# Design review: a minibinder against a Flavobacteriaceae DUF664 protein

The starting design was a 68-residue minibinder, four strands followed by a helix, set against a DUF664 domain-containing protein from Flavobacteriaceae. All structures and binding outcomes here were predicted by computation, not measured.

Target sequence: MKTLAKLLVILVMTVSVKAQNTIGPMDDYSTQVGTLVSMLNDMKNRVERTVKDLSVEELDYLMDDKANRIGSLIMHLAATEAFYQVYTFEGREFNKEEEEQWGTALSLGDKAREKYQGHDVQYYLDAYNEVRNKTMQLMKEKDDAWLAKLNASGNMNNHWGWYHVMEHQSSHLGQILLLKKRLPNK

Starting binder sequence: MELVRVFRFRINEDETQTTYIYRTYNEDGEIEYLAVFVTYDEETGEFDYYERRFDEESYRTYMYLIFN

This is the structural model for those sequences.
């Protein structure tokens, strides 16, 4: 009894101790698609950790009249990923309905500063996660040959487009971290 | 009003999407962009479009994200 209980405690402690930064293939995905999805998962976790405890007032903060609110930036990440879902999987820009849903968040500016106020963090994370969940499902239907495929204009392949989604989120995460350091009562 | 960019996409055998972007000016003399998004279905003959106006800031954000 006591020896078995000691083994159980040790096992629980060893399981809970390490965080690992790994990128690699994922089950249910082809090799390069899975590696890309793994990178998107890492990026999602970083975004969520950075913003999850922000209040409505912190999400709404404007450093100056040309700054983006943190809330606007989170919605912008969702909108740009949604745009690349259409652009890479369907080979087109937004239609009218999609533009009505995402266009303000996609382009930011004064309209986004006006529109995205007075919401808690879950409002933004729900949109972000809904878009990511669709990405995850769409990526299961594709393979590494699809990633290599050039778009109709020949200026990018699908792999570059989704690399851009990932690196774009990293760029805005840096902006969010800067804005957090400027929050009043930091 | 000056046409500055045209993008055309073949969506499938029967459908195209064309975006026309014009540079113009608002009432205050500031630069503004008008995008006209046109979808055409060659099989049905159906045609739909919509317009969006951008100030210079929003246009730069849009162009960076899409065309880098």
């Amino acid at each position: 009894m006591k020896t078995l209980a000691k083994l159980l405690v040790i096992l629980v402690m060893t399981v809970s101790v390490k965080a690992q930064n790994t990128i690699g293939p994922m089950d249910d995905y082809s090799t390069q698609v899975g590696t890309l999805v793994s990178m998107l998962n890492d990026m999602k976790n970083r975004v969520e950790r950075t913003v999850k405890d922000l209040s409505v007032e912190e999400l709404d903060y404007l450093m100056d009249d040309k700054a983006n609110r943190i809330g606007s930036l989170i919605m912008h990440l969702a909108a740009t990923e949604a745009f690349y879902q259409v652009y890479t999987f369907e080979g087109r820009e937004f239609n009218k309905e999609e533009e009505e849903q995402w266009g303000t968040a996609l382009s930011l500016g004064d309209k986004a500063r006006e529109k995205y106020q007075g919401h808690d963090v879950q409002y933004y994370l729900d949109a972000y996660n809904e878009v990511r969940n669709k990405t995850m499902q769409l990526m299961k239907e594709k393979d590494d040959a699809w990633l290599a495929k050039l778009n109709a204009s020949g200026n990018m392949n699908n792999h570059w487009g989704w690399y851009h989604v990932m690196e774009h989120q990293s760029s805005h995460l840096g902006q969010i971290l800067l804005l957090k350091k400027r929050l009043p009562n930091k | 009003m000056e046409l500055v960019r045209v993008f055309r996409f073949r969506i499938n055998e029967d459908e195209t999407q064309t975006t026309y972007i014009y540079r113009t000016y608002n009432e205050d003399g500031e630069i503004e962009y008008l995008a006209v998004f046109v979808t055409y279905d060659e099989e049905t003959g159906e045609f739909d479009y919509y317009e969006r106006r951008f100030d210079e800031e929003s246009y730069r954000t849009y162009m960076y994200l899409i065309f880098n």

The binder's first two strands met the target loop around Glu93, while strand 4 lay against target Lys96, Glu99, Gly103 and Ser107. Its helix ran from target Arg113 past Ser107 to a surface lined by Thr80, Phe83, Tyr84 and His164. Substitutions always refer to the binder, and each mutant was made from and compared with the template, the best design up to that point.

## Strand 1 and the helix

Phe7Asn replaced a strand 1 ring that only grazed target Glu93. It was predicted to strengthen binding and entered the template. Asn7 also made little contact, but hydrogen bonds appeared from binder Thr19 to target Glu93 and from the binder's Leu65 backbone to target His164, suggesting an indirect benefit.

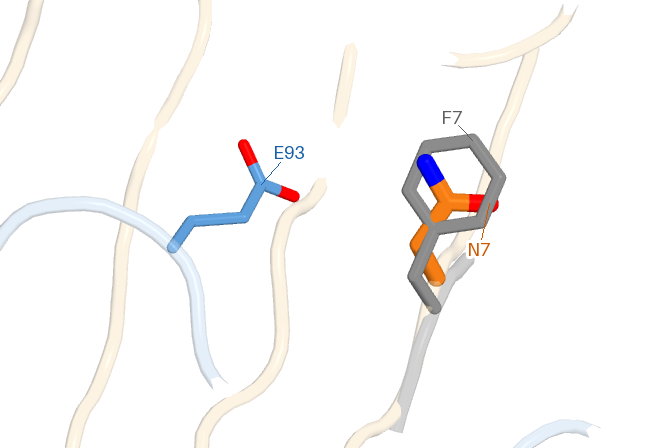
Phe7Asn beside target Glu93, with the old side chain gray, the new one orange and target residues blue. Here and below, any dashes link polar atoms that lie close in one sampled model; only those that persist from model to model count as bonds in the text.

Phe9Ile/Ser58Val/Leu65Val altered strand 1 and the helix together. Binder Phe9 had rested on target Tyr87 and Glu93, Ser58 on target Ser107, and Leu65 on target Thr80 and Leu106. The mutant was predicted to bind far more weakly and was dropped. No reliable bound arrangement emerged, and no single substitution could be blamed.

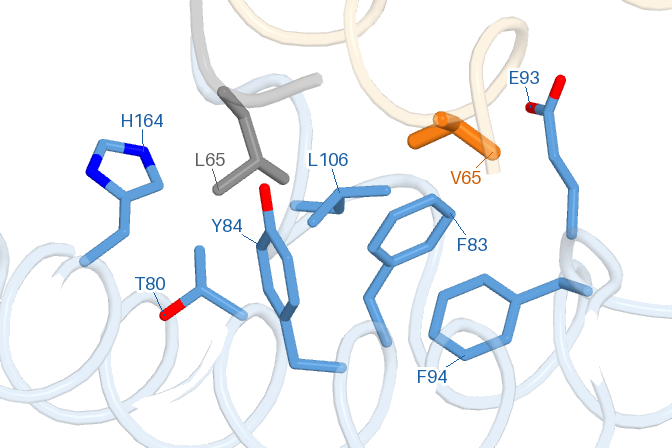
Leu65Val, laid onto the template's pose, near target Thr80, Tyr84, Leu106 and His164.

Glu57Arg reversed the charge of a helix residue that touched target Gly109, lay near Asp110 and formed a salt bridge with Arg113. The predicted effect was strongly negative, so glutamate stayed. The binder could not be placed with confidence; facing target Arg113 with another positive charge probably cost more than relieving repulsion from Asp110 gained.

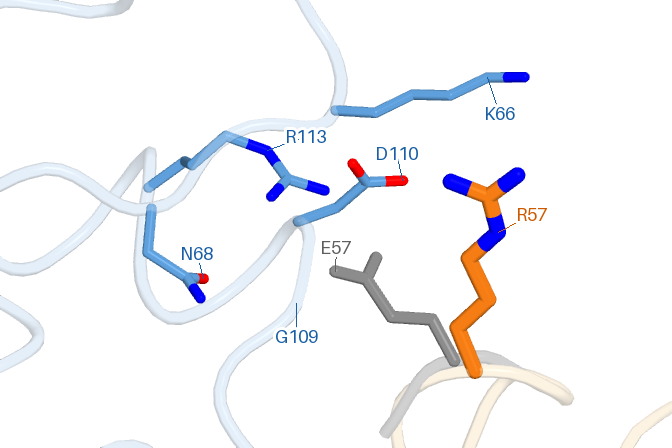
Glu57Arg near target Gly109, Asp110 and Arg113.

Leu65Ser shortened the helix side chain lying against target Thr80 and Leu106. It was predicted to improve binding and was carried forward. Ser65 hydrogen-bonded to target His76 and kept the backbone bond to His164, while the backbone bond to target Tyr84 passed to binder Ile66. Target Glu93 exchanged its hydrogen bond with binder Tyr62 for one with Asn7 and a salt bridge with Arg5. A small hydroxyl may have suited this histidine-lined site better than leucine.

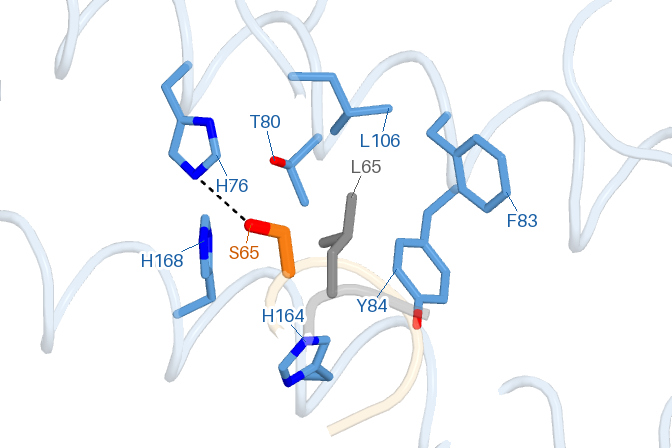
Leu65Ser among target His76, Thr80, Tyr84, Leu106 and His164.

## Strands 2 and 4 and the C-terminal region

Tyr50Met exchanged the strand 4 ring resting on target Lys96 and Glu99 for a flexible chain. It was predicted to weaken binding and was not kept. Methionine reached the same residues, but binder Ser58 lost contact with target Ser107. A flat ring plausibly supported those long side chains better.

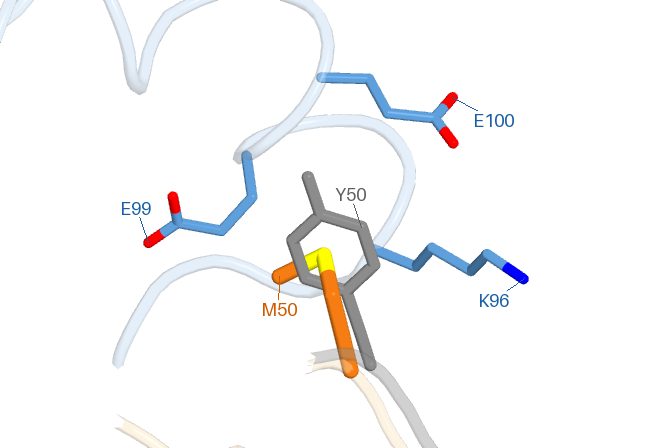
Tyr50Met beside target Lys96, Glu99 and Glu100.

Asn68Arg changed the binder's last residue, by then only brushing target Trp160 and His164. It was predicted to be harmless but no help, and the template stood. Arginine made equally faint contact, consistent with a peripheral position.

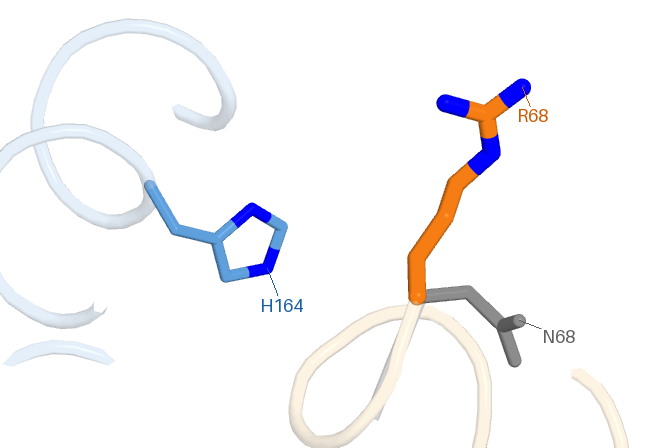
Asn68Arg near target His164.

Gln17Arg replaced a strand 2 residue that lay against target Glu93 and hydrogen-bonded to the backbone of Glu93 and Phe94. It was predicted to impair binding severely and was discarded. No dependable complex was obtained. Despite its attractive charge, arginine was perhaps unable to reproduce the amide's fit to the backbone.

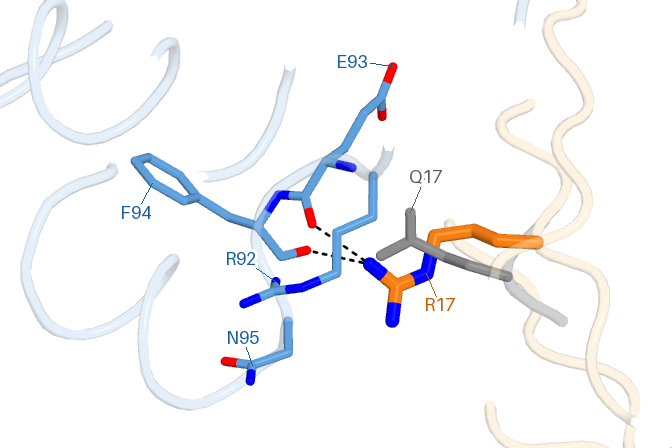
Gln17Arg beside target Arg92, Glu93, Phe94 and Asn95.

Ser58Gly removed a helix side chain that sat against target Ser107. The predicted effect was negative, and serine remained. Glycine hardly reached that residue and may also have made the helix less stable.

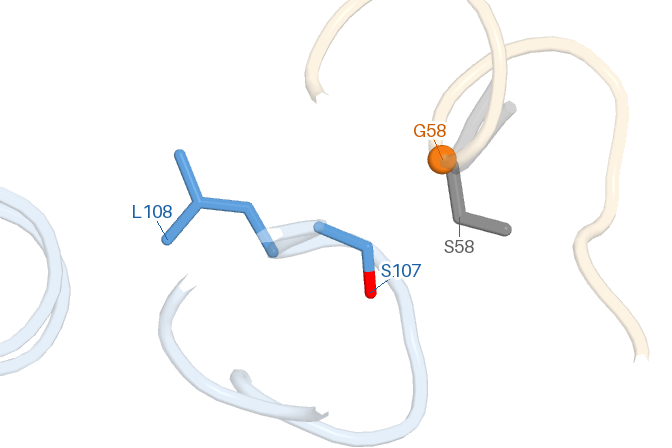
Ser58Gly near target Ser107 and Leu108.

Tyr50Phe/Thr61Asn/Phe67Trp spanned strand 4 and the helix. Binder Tyr50 had contacted target Lys96 and Glu99, Thr61 had met target Ser107 and Leu108, and Phe67 had skimmed target Tyr87, Glu93 and Asn155. This mutant was predicted to bind more tightly and became the template. Phe50 added contact with target Asn95, Asn61 hydrogen-bonded to the target's Ser107 backbone, and Trp67 settled against target Phe83, Tyr87 and Met156, although binder Arg5 lost its salt bridge. Any of the substitutions could have contributed.

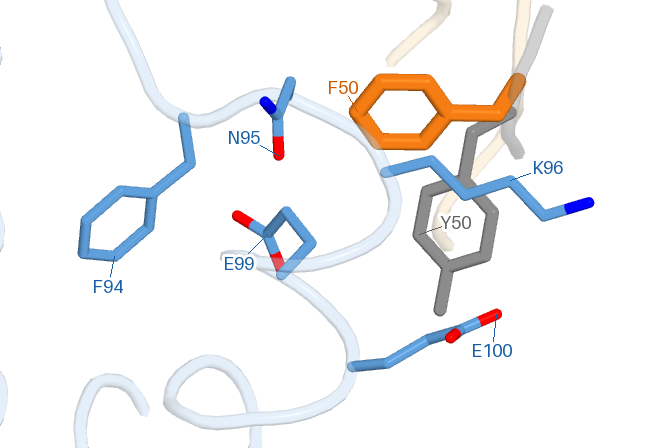
Tyr50Phe beside target Asn95, Lys96 and Glu99.

Phe50Val put a short, branched side chain where the ring had covered target Asn95, Lys96 and Glu99. It was predicted to be very harmful and was rejected. Valine lost target Asn95, probably for lack of reach, and new contact between binder Phe37 and target Glu99 did not compensate.

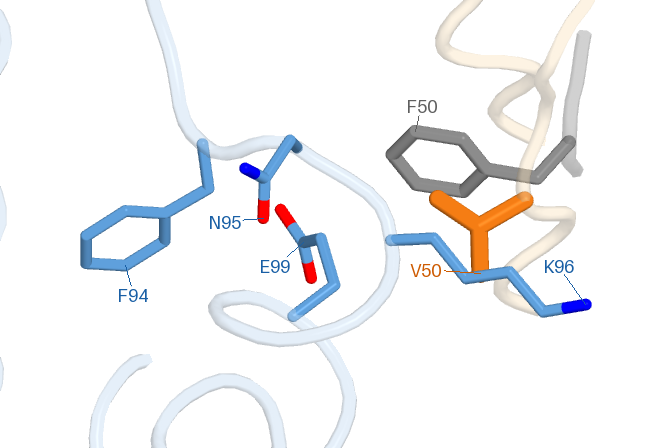
Phe50Val with target Phe94, Asn95, Lys96 and Glu99.

Phe50Ala cut the same ring back to a methyl group. It was predicted to weaken binding greatly, so phenylalanine stayed. Alanine touched only target Lys96, binder Phe9 lost target Tyr87, and binder Gln17 lost target Glu93. Gains elsewhere, including salt bridges from binder Arg5 and Asp48, fell short. The ring may have helped seat the whole sheet.

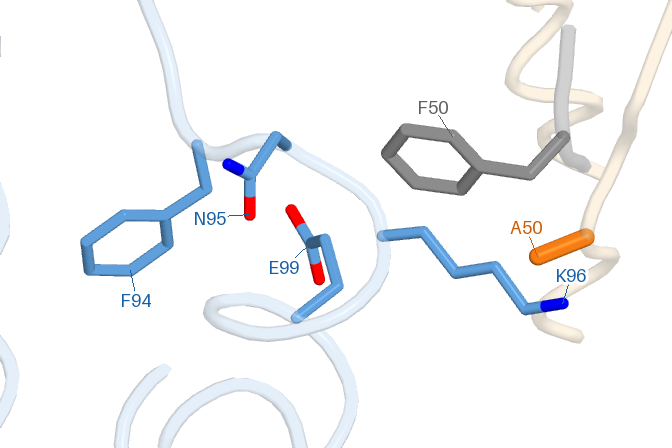
Phe50Ala with target Phe94, Asn95, Lys96 and Glu99.

## Around target Tyr87 and the Glu93 loop

Arg8Gln neutralized a strand 1 residue in marginal contact with target Ser153. The predicted effect was neutral, and it was not adopted. Glutamine made no lasting contact, suggesting that this position contributed little.

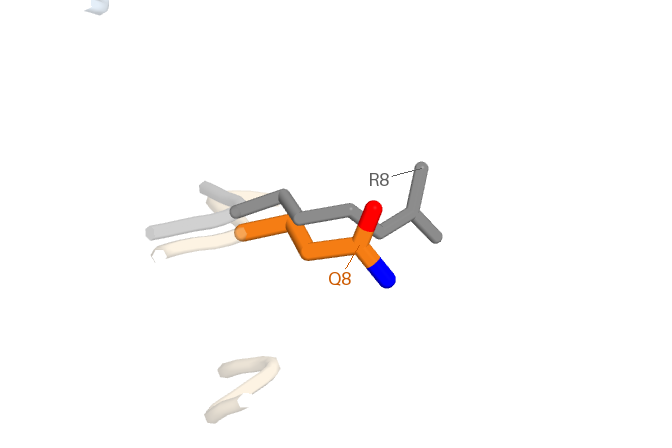
Arg8Gln, with no target residue near enough to draw.

Phe9Leu replaced the strand 1 ring lying across target Tyr87, Gly91, Arg92 and Glu93. It was predicted to be helpful and joined the template. Leucine retained only target Tyr87 and Arg92, so the contacts did not explain the gain.

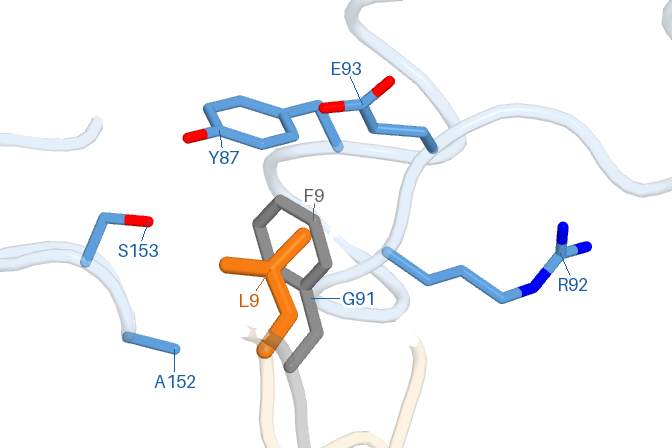
Phe9Leu among target Tyr87, Gly91, Arg92 and Glu93.

Arg10Gln changed the next binder residue, which scarcely reached target Gly91. Binding was predicted to stay about the same, and arginine was retained. Glutamine was similarly distant, so the charge probably mattered little.

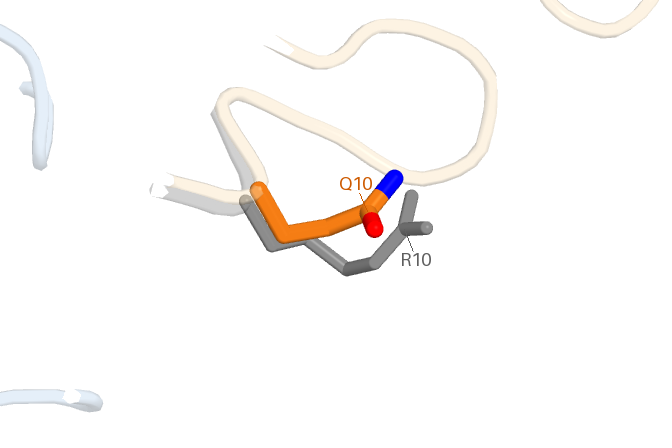
Arg10Gln, with no target residue within drawing range.

Gln17Glu turned the amide bonded to the target's Glu93 and Phe94 backbone into an acid. The mutant was predicted to bind more weakly and was set aside. Glu17 kept the bond to target Glu93 but lost that to Phe94; binder Thr19 also lost its hydrogen bond, and binder Tyr62 its contact with target Ser107. Repulsion from Glu93 and the missing amide donor were likely causes.

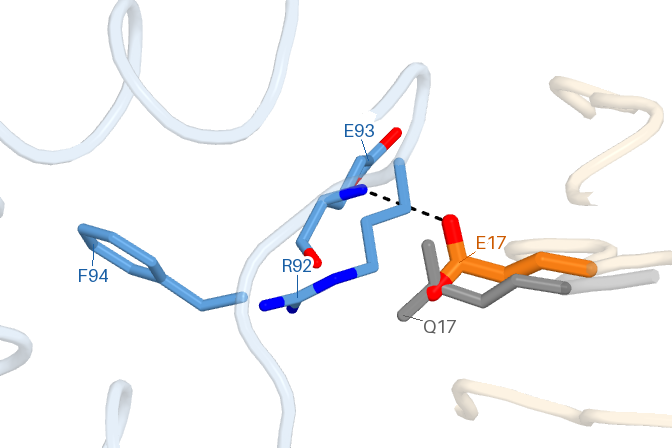
Gln17Glu beside target Arg92, Glu93 and Phe94.

Trp67Lys placed a charge at the helix end, where the indole had met target Phe83, Tyr87 and Met156. It was predicted to impair binding, and tryptophan stayed. Lysine only grazed target Tyr84, Met156 and Trp160. Added helix contacts with target Leu108 and His168 apparently could not replace the hydrophobic packing.

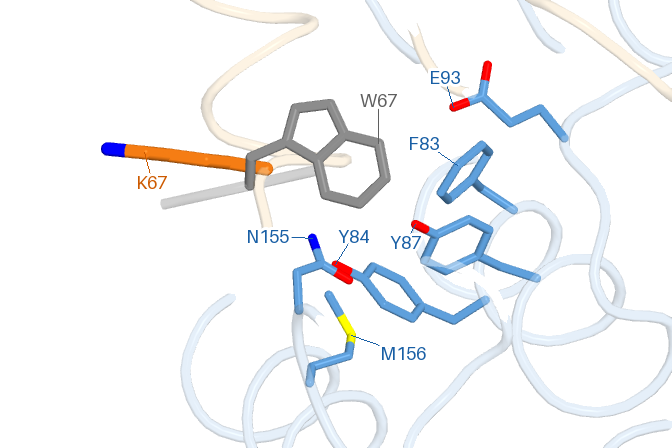
Trp67Lys among target Phe83, Tyr84, Tyr87 and Met156.

Leu9Ile/Phe50Gln/Phe54Tyr altered strands 1 and 4. Binder Leu9 had touched target Tyr87 and Arg92, Phe50 target Asn95, Lys96 and Glu99, and Phe54 target Ser107. The predicted effect was strongly negative, leaving the template unchanged. Ile9 kept only target Arg92 and Gln50 only target Lys96, while Tyr54 held its contact and binder Glu57 left target Gly109. Losing the ring at position 50 was a plausible cause, given the single mutants, but was not isolated here.

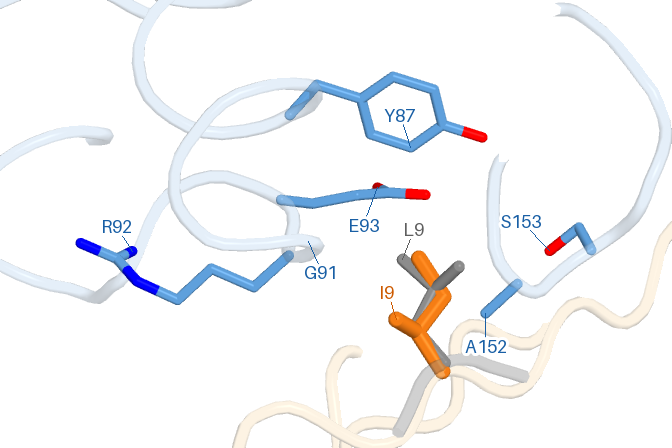
Leu9Ile near target Tyr87, Arg92 and Glu93.

Thr19Ile removed a strand 2 hydroxyl from a residue hydrogen-bonded to target Glu93. It was predicted to strengthen binding and was kept. Binder Ile19 and Leu9 now both lay against target Glu93, and binder Phe37 against target Glu99. With binder Asn7 still supplying a hydrogen bond, packing along the glutamate's carbon chain may have been worth more than another polar partner.

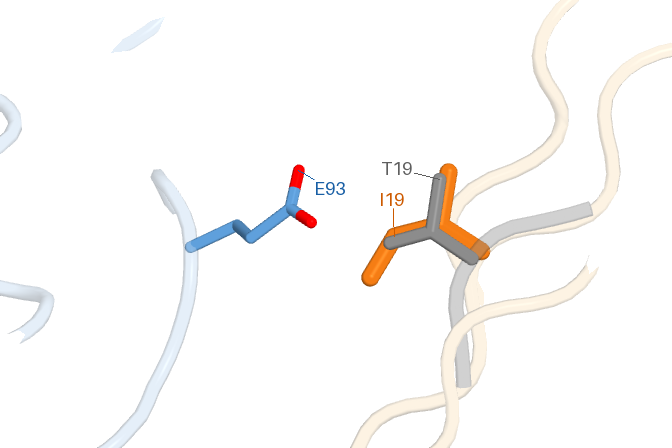
Thr19Ile beside target Glu93.

## The whole interface

The best design carried Phe7Asn/Phe9Leu/Thr19Ile/Tyr50Phe/Thr61Asn/Leu65Ser/Phe67Trp and was predicted to bind far more tightly than the starting design, with a confidently modelled interface.

Final binder sequence: MELVRVNRLRINEDETQTIYIYRTYNEDGEIEYLAVFVTYDEETGEFDYFERRFDEESYRNYMYSIWN

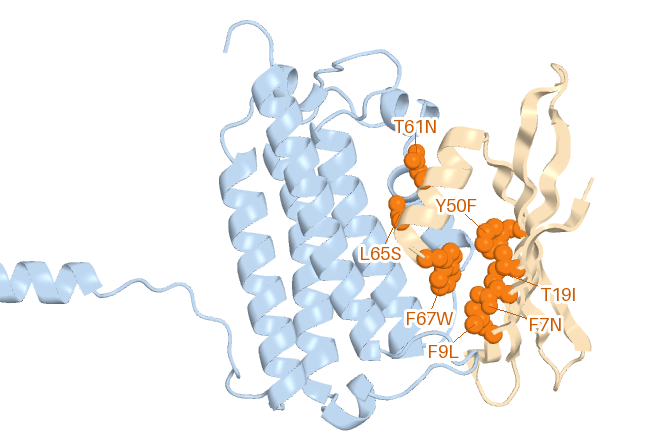
The final complex, with the target pale blue, the binder pale orange and side chains that differ from the start as orange spheres.

At the target's Glu93 loop, the predictions favored binder amides, Asn7 and the backbone-bonding Gln17, alongside aliphatic Leu9 and Ile19. They favored an aromatic ring at binder position 50 over target Lys96 and Glu99. Along the binder helix, they favored acidic Glu57 opposite target Arg113, serines at 58 and 65 for target Ser107 and His76, and a large aromatic at 67 for target Phe83, Tyr87 and Met156. Binder Arg52, Phe54, Asn61, Tyr62 and Ile66 also lined the interface, although none was tested alone.

The predictions disfavored either charge at binder position 17, nonaromatic residues at 50, arginine at 57, glycine at 58 and lysine at 67. They were indifferent to the substitutions tried at 8, 10 and 68.